# Substitutions in a minibinder against a polymerase beta nucleotidyltransferase domain-containing protein

The target was a polymerase beta nucleotidyltransferase domain-containing protein.

Target sequence: MRALRRVDLECREEIYQKIAIYVERLTRVWKPQAVLLFGSFARDDVHEGSDVDIAVIADFREPFLDRIRRLLDLNEGLSLPLEPVGYTPEEFRTMWRVGNRFVREVAAHGRVLHGDLAGVFPGRRLRGRRDDGTA

Starting binder sequence: MTEEEKRRERRKRLRQMYKILFKQAKYFDPEDFLKLLEKEWKEYPNMSDLSRKVLLSVLKKFREKLAQ

Predicted starting complex, target first:
Amino acid sequence: MRALRRVDLECREEIYQKIAIYVERLTRVWKPQAVLLFGSFARDDVHEGSDVDIAVIADFREPFLDRIRRLLDLNEGLSLPLEPVGYTPEEFRTMWRVGNRFVREVAAHGRVLHGDLAGVFPGRRLRGRRDDGTA
Amino acid sequence: MTEEEKRRERRKRLRQMYKILFKQAKYFDPEDFLKLLEKEWKEYPNMSDLSRKVLLSVLKKFREKLAQ
């Protein structure tokens, strides 16, 4: 029986090894609170042509597009099909509070590569204080 | 690096940034995304030349789409 695989297992492992190198590079630059994989790779729905979608949560001081440019520069020598985005913790929290679909996607299907989201997602929305307090 | 190679690398980077920005845009209502881009334009006059070119191009396209 022929198994249909969109990406060879050995090729996938090489991609993940390069992702680990990439994450090490970016953590030296921004010391992020969290780095997350999302999209196809996070959902294990990888096929030929799939992008490596990465979200970086860090105290960026540059504008959004310069973050993307710099994050792409760190891919030098790795040749990953990388599509990175960077948000500050406050930007991410604001998007969470308003129900933005990106933050919902990351929260539902994201895979944490570095750090954690505990301090980024204050949980007020998930913990929405449904106390019907008897006080 | 030759001038031709520099132009090729610049175009490649612009295409990458356009793709990422448009993919990210799908997570926002178009009017909200336009407001975010306009805020970027106003608050960061010192952004890199490459980023400014991407931002201006995307602003133009979004304004045209929303005017239809």

All structures and binding outcomes here were computed from modelled complexes, not measured.

## 1. Met17 to His, Ile20 to Tyr

The mutant with Met17 to His and Ile20 to Tyr was dropped, predicted to bind far worse than the starting baseline. In the binder's first helix, Met17 had rested against target Leu65 and Arg69, and Ile20 against target Ile68, Leu72 and Glu83. The mutant could not be placed reliably on the target. Rigid, more polar rings may have suited this largely aliphatic patch poorly.

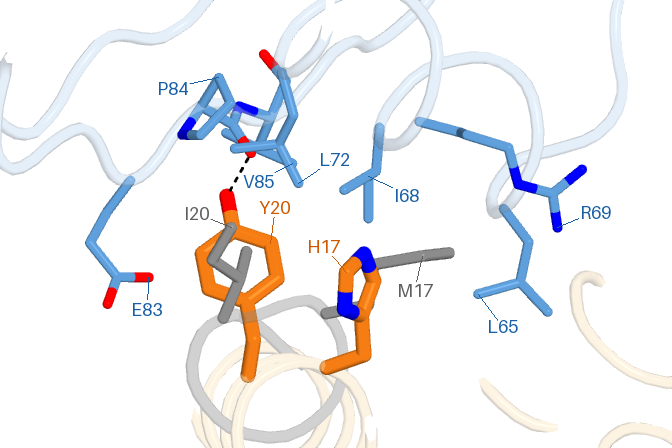
Met17 to His and Ile20 to Tyr near target Leu65, Ile68, Arg69 and Leu72, with old side chains gray, new ones orange and target residues blue. The close-ups each come from a single predicted structure, whose polar contacts are dashed; some don't hold up in repeat predictions, and the text doesn't count them.

## 2. Met17 to Gln, Leu55 to Ile

Met17 to Gln with Leu55 to Ile underperformed the baseline in the prediction. Binder Gln17 still touched target Leu65 and Arg69 and added a hydrogen bond to the Leu65 backbone, but Ile55, in the binder's third helix, lost leucine's contact with that same Leu65. Binder Ser48 and Leu50 also lost interactions with target Arg69. Poorer nonpolar cover around target Leu65 was a plausible cause, through either substitution.

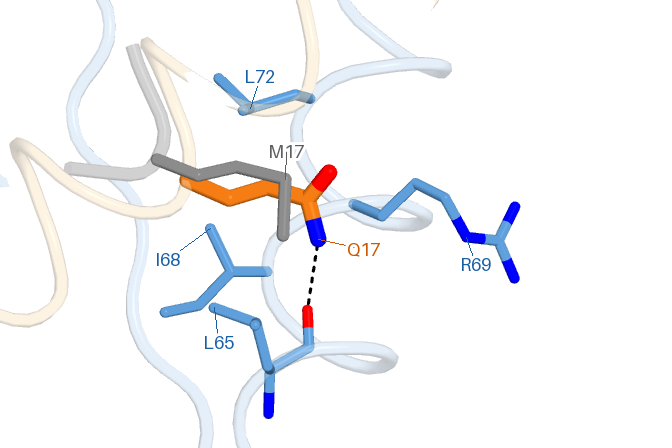
Met17 to Gln beside target Leu65, Ile68, Arg69 and Leu72.

## 3. Lys19 to Ser

With Lys19 to Ser applied, predicted binding was about maintained, and the baseline stayed. On the first helix, the lysine had formed salt bridges with target Asp51 and Glu83, whereas serine offered only a hydrogen bond to Glu83. Binder Lys23 paired with the same acids, which may have made the lost charge dispensable.

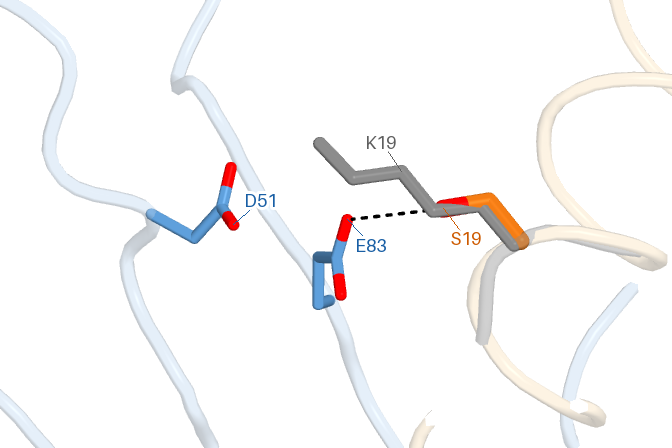
Lys19 to Ser beside target Asp51 and Glu83.

## 4. Tyr27 to Ser, Val54 to Tyr

Given Tyr27 to Ser and Val54 to Tyr, the mutant was expected to fall short of the baseline. Binder Tyr27, at the end of the first helix, had lain against target Arg101, Phe102 and Glu105; of these, serine reached only Phe102. In the third helix, Tyr54 did not keep valine's contact with target Leu65. Packing thinned at separate sites, and either loss could have mattered.

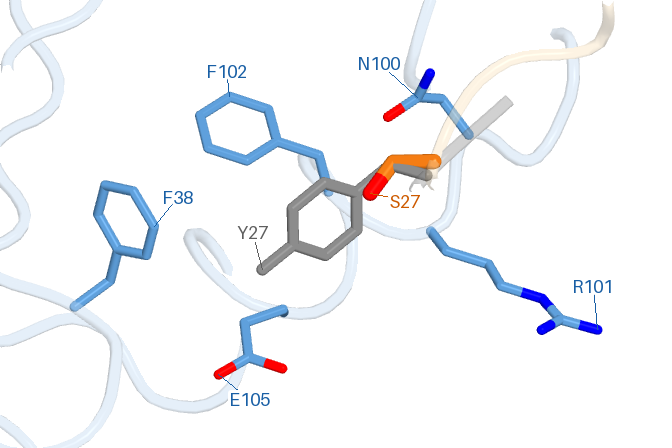
Tyr27 to Ser among target Asn100, Arg101, Phe102 and Glu105.

## 5. Gln24 to Met, Glu40 to Asp

The model indicated that Gln24 to Met with Glu40 to Asp strengthened the interface, and this mutant became the baseline. In the first helix, Met24 gave up glutamine's hydrogen bond to target Tyr87 and settled among target Phe38, Val85 and Phe102, a nonpolar setting suited to methionine. In the second helix, the shorter Asp40 kept the hydrogen bond to the backbone of target Phe64 and added one to that of Leu65.

Binder Leu36 also met target Phe64, binder Phe28 reached target Tyr87, and binder Lys39 formed a salt bridge with target Glu91, although binder Tyr44 left target Pro63. The gain could not be assigned to either substitution alone.

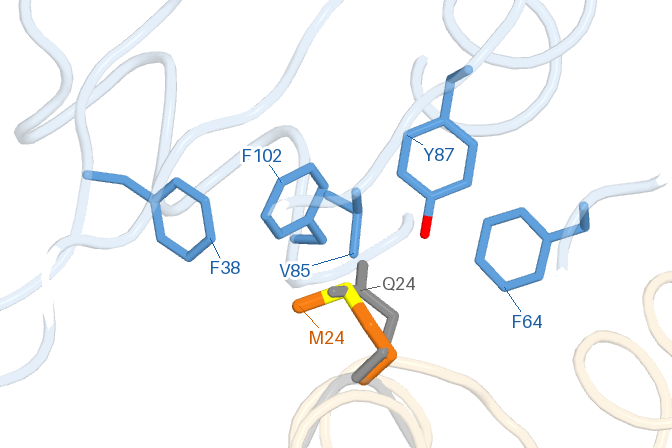
Gln24 to Met among target Phe38, Phe64, Val85, Tyr87 and Phe102.

## 6. Phe28 to Ile, Asp32 to Arg

The mutant with Phe28 to Ile and Asp32 to Arg was discarded, with far worse predicted binding. Phe28, in the loop after the binder's first helix, had spanned target Tyr87 and Met95; isoleucine retained only Met95. Arg32, in the second helix, leaned on target Val98, which aspartate had only grazed, while the salt bridge from binder Lys39 to target Glu91 disappeared. The missing ring, the charge reversal or both may have been responsible.

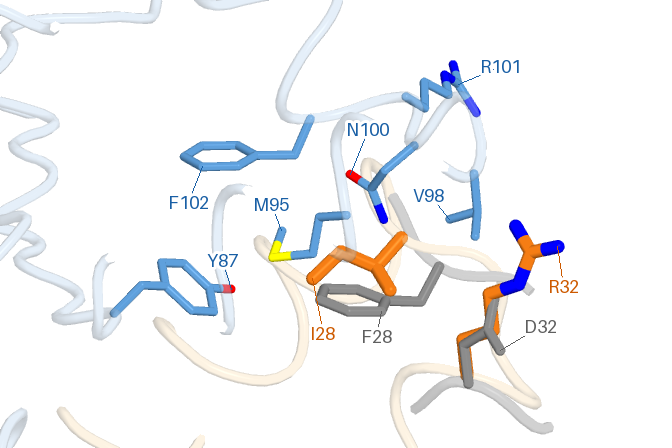
Phe28 to Ile and Asp32 to Arg near target Tyr87, Met95 and Val98.

## 7. Ile20 to Tyr, Tyr27 to Ala

Ile20 to Tyr with Tyr27 to Ala stood far below the baseline in predicted binding. No dependable placement emerged, so new contacts could not be read. Alanine removed the ring that had covered target Arg101, Phe102 and Glu105, while tyrosine added bulk where isoleucine had met target Ile68 and Leu72. Mutant 1 shared Tyr20 and fared similarly, which cast suspicion on that residue without isolating it.

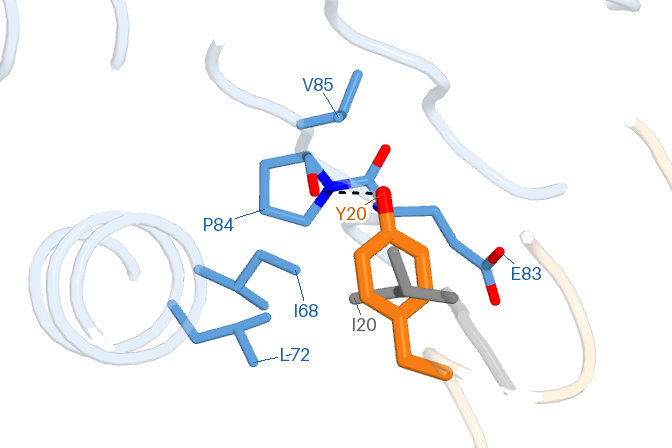
Ile20 to Tyr beside target Ile68, Leu72, Glu83, Pro84 and Val85.

## 8. Ser51 to Ala

With Ser51 to Ala applied, predicted binding was enhanced, and the substitution joined Met24 and Asp40 in the baseline. In the third helix, serine had touched target Leu65 and hydrogen-bonded to target Asp66. Alanine kept only the nonpolar contact, and elsewhere binder Gln16 reached target Leu72. Alanine favors helices and has no hydroxyl to strip of water beside a leucine, which probably outweighed the lost bond.

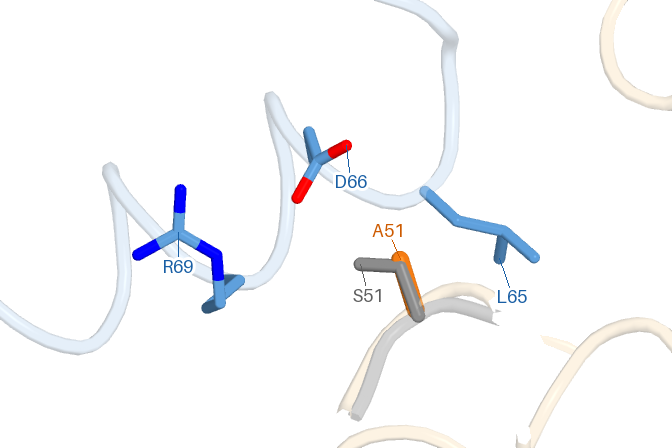
Ser51 to Ala beside target Leu65, Asp66 and Arg69.

## 9. Arg13 to Val, Ser48 to Gln

Given Arg13 to Val and Ser48 to Gln, binding was expected to fall far short of the baseline. Arg13, on the first helix, had lain along target Leu72 and formed a salt bridge with target Asp73; valine scarcely reached either. Ser48, in the loop before the third helix, had hydrogen-bonded to target Asp66 and Arg69, whereas the longer glutamine found no lasting partner. These polar anchors went together, leaving their separate costs unknown.

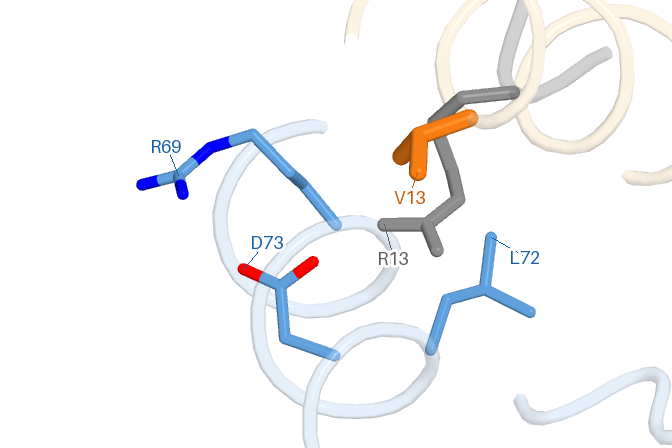
Arg13 to Val beside target Arg69, Leu72 and Asp73.

## 10. Lys26 to Gly

According to the model, Lys26 to Gly left the interface about as strong, and the baseline was retained. This first-helix position hydrogen-bonded to target Arg101 through its own backbone, and glycine did likewise. The lysine side chain apparently contributed little.

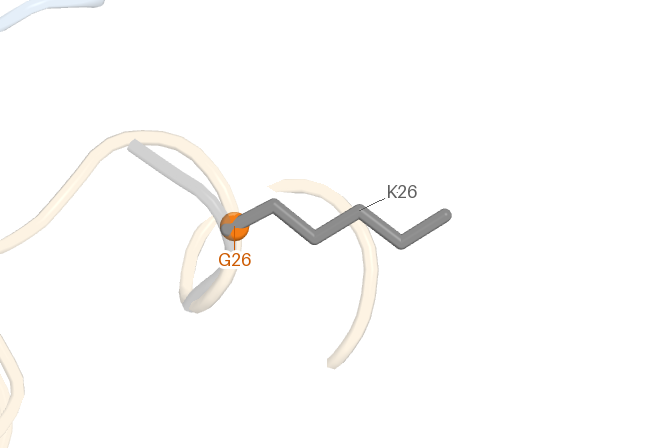
Lys26 to Gly, with no target residue near enough to be drawn.

## 11. Leu55 to Asn

The Leu55 to Asn mutant was dropped, predicted to bind worse. Asparagine still touched target Leu65, but binder Met47 lost its contact with that residue, and binder Ser48 lost its hydrogen bond to target Arg69. A polar amide was probably a poor partner for the target leucine and may have unsettled the third helix and its preceding loop.

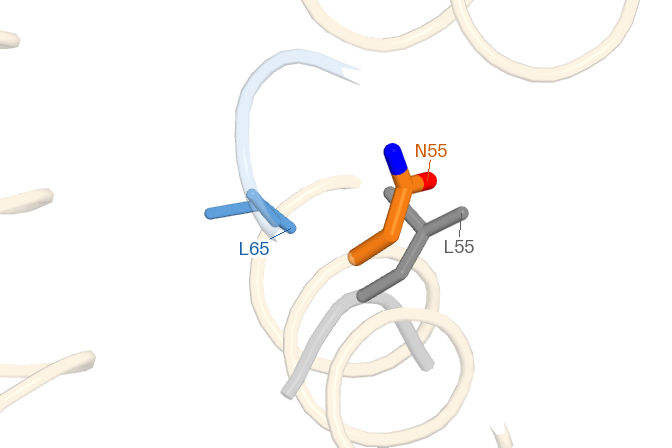
Leu55 to Asn beside target Leu65.

## 12. Leu36 to Arg, Tyr44 to Phe

Leu36 to Arg with Tyr44 to Phe roughly matched the baseline in the prediction and was not adopted. Both sat in the second helix. Arg36 kept the contact with target Phe64 and gained a salt bridge to target Glu91, but approached the positive target Arg67. Phe44 met target Glu62 and Pro63, where tyrosine had made no consistent contact. Charge repulsion and a lost salt bridge between binder Asp29 and target Arg101 may have offset these gains.

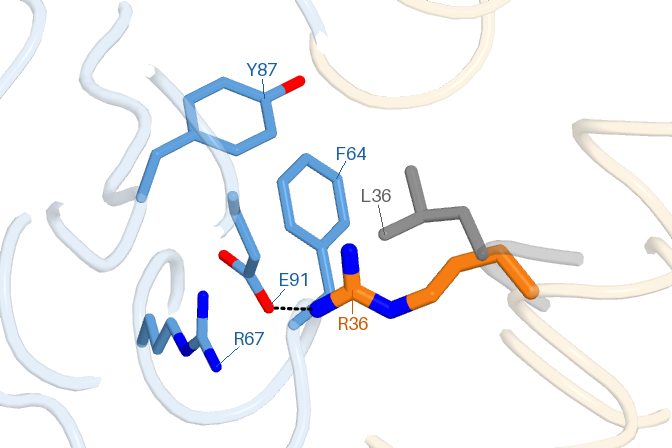
Leu36 to Arg among target Phe64, Arg67, Tyr87 and Glu91.

## 13. Asp29 to Glu

With Asp29 to Glu in place, modelled binding held about level, and the baseline kept aspartate. Either acid formed a salt bridge from this binder loop to target Arg101, suggesting that the pairing could accommodate an extra methylene group.

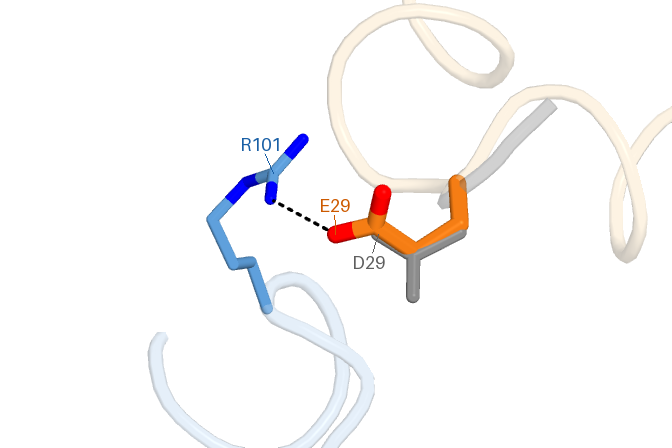
Asp29 to Glu beside target Arg101.

## 14. Leu36 to Arg, Ala51 to Gly

Given Leu36 to Arg and Ala51 to Gly, the mutant was expected to trail the baseline by a wide margin. Binder Arg36 again paired with target Glu91 close to target Arg67. Binder Gly51, lacking alanine's methyl group against target Leu65, only brushed that residue and Asp66. Since Arg36 had been tolerated in mutant 12, glycine was the likelier cause.

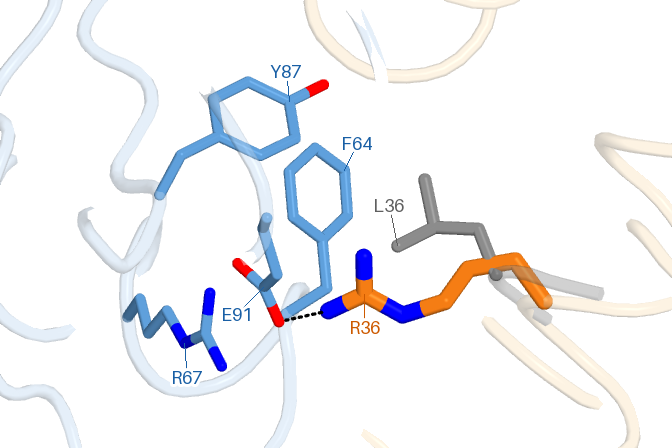
Leu36 to Arg near target Phe64, Arg67, Tyr87 and Glu91.

## 15. Leu36 to Arg

The model showed Leu36 to Arg alone leaving interface strength about unchanged, so leucine stayed. Arginine preserved the packing against target Phe64, and its attraction to target Glu91 was perhaps cancelled by repulsion from target Arg67. This neutral result pointed more firmly to Gly51 as the source of the large loss in mutant 14.

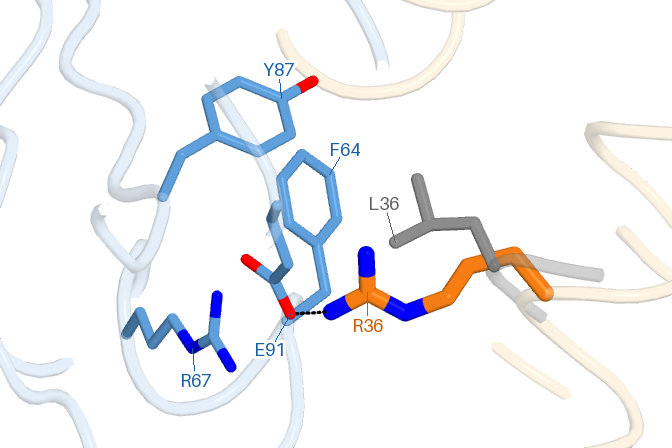
Leu36 to Arg with target Phe64, Arg67, Tyr87 and Glu91.

## 16. Thr2 to Ser

The Thr2 to Ser mutant brought no clear predicted gain or loss and was not carried forward. Neither residue engaged the target from the binder's N-terminal end. Binder Gln16 lost its contact with target Leu72, at no apparent cost.

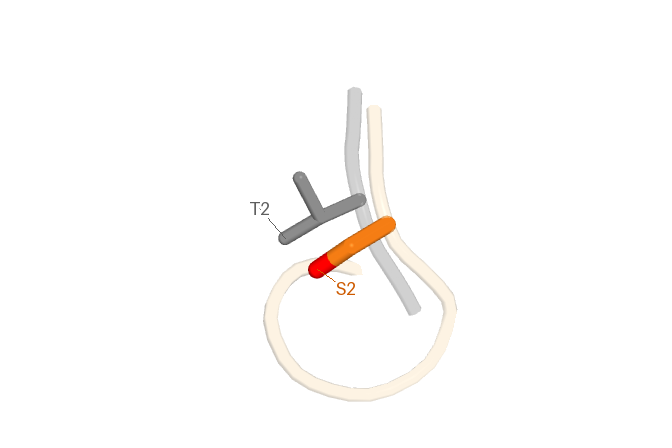
Thr2 to Ser, with no target residue close enough to appear.

## 17. Lys26 to Gly, Ala51 to Gly

Lys26 to Gly with Ala51 to Gly greatly underperformed the baseline in computed binding. Binder Gly26 kept the backbone hydrogen bond to target Arg101, while Gly51 again made only glancing contact with target Leu65. As in mutant 14, a substitution that was neutral alone accompanied a large loss once Gly51 was added. Glycine probably both left a packing gap and loosened the third helix.

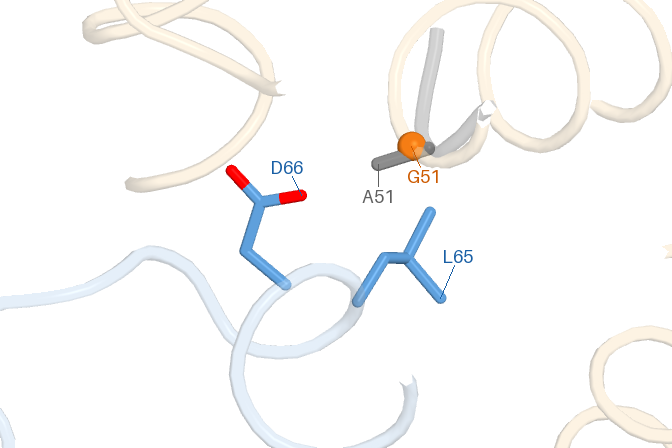
Ala51 to Gly beside target Leu65 and Asp66.

## 18. Met24 to Val

With Met24 to Val applied, predicted binding was roughly maintained, and methionine stayed. In the baseline, Met24 lay against target Val85, Tyr87 and Phe102; the shorter valine touched target Phe64 instead. The contacts did not readily explain why this exchange cost so little, though both side chains offered nonpolar surface.

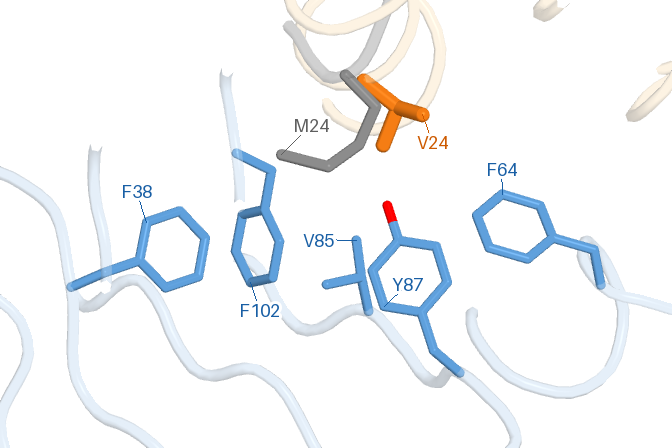
Met24 to Val among target Phe38, Phe64, Val85, Tyr87 and Phe102.

## The final design

The best design was mutant 8, carrying Gln24 to Met, Glu40 to Asp and Ser51 to Ala. It was predicted to bind far better than the starting binder, with a confidently modelled interface.

Final binder sequence: MTEEEKRRERRKRLRQMYKILFKMAKYFDPEDFLKLLEKDWKEYPNMSDLARKVLLSVLKKFREKLAQ

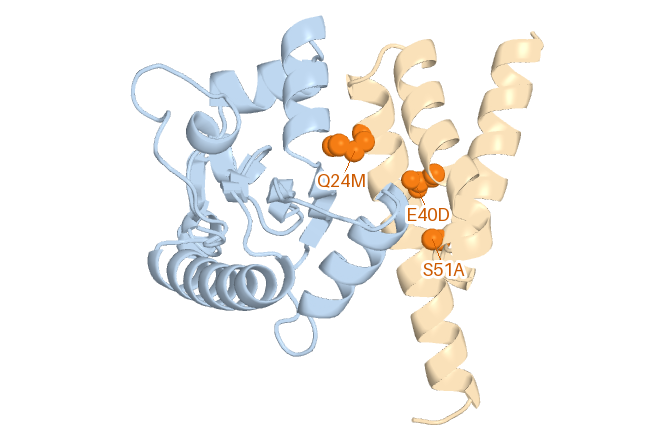
The whole final complex, with the target pale blue, the binder pale orange and side chains that differ from the start as orange spheres.

## What the predictions favored

The predictions favored close nonpolar packing around target Phe64, Leu65, Ile68 and Leu72, supplied by binder Met17, Ile20, Leu21, Leu36, Met47, Ala51, Val54 and Leu55. The clearest preferences faced target Leu65: alanine over serine, and especially over glycine, at binder position 51, and leucine over asparagine at 55.

A second patch, around target Val85, Tyr87, Met95 and Phe102, accepted methionine or valine at binder position 24 and appeared to prefer aromatic rings at 27 and 28, although those rings were only replaced alongside other changes. Polar anchors came from binder Asp40 on the target's Phe64 and Leu65 backbone, binder Ser48 on target Asp66 and Arg69, and binder Arg13 on target Asp73. The case for a short acid, a small hydroxyl and a long cation at those sites likewise rested on paired substitutions.

Binder positions 2, 19, 26, 29, 36 and 44 tolerated the replacements tried, and a new salt bridge beside a like charge brought no predicted benefit. The predictions argued against glycine at 51 and asparagine at 55 and, less certainly, against tyrosine at 20, removing the rings at 27 or 28, or giving up the anchors at 13 and 48.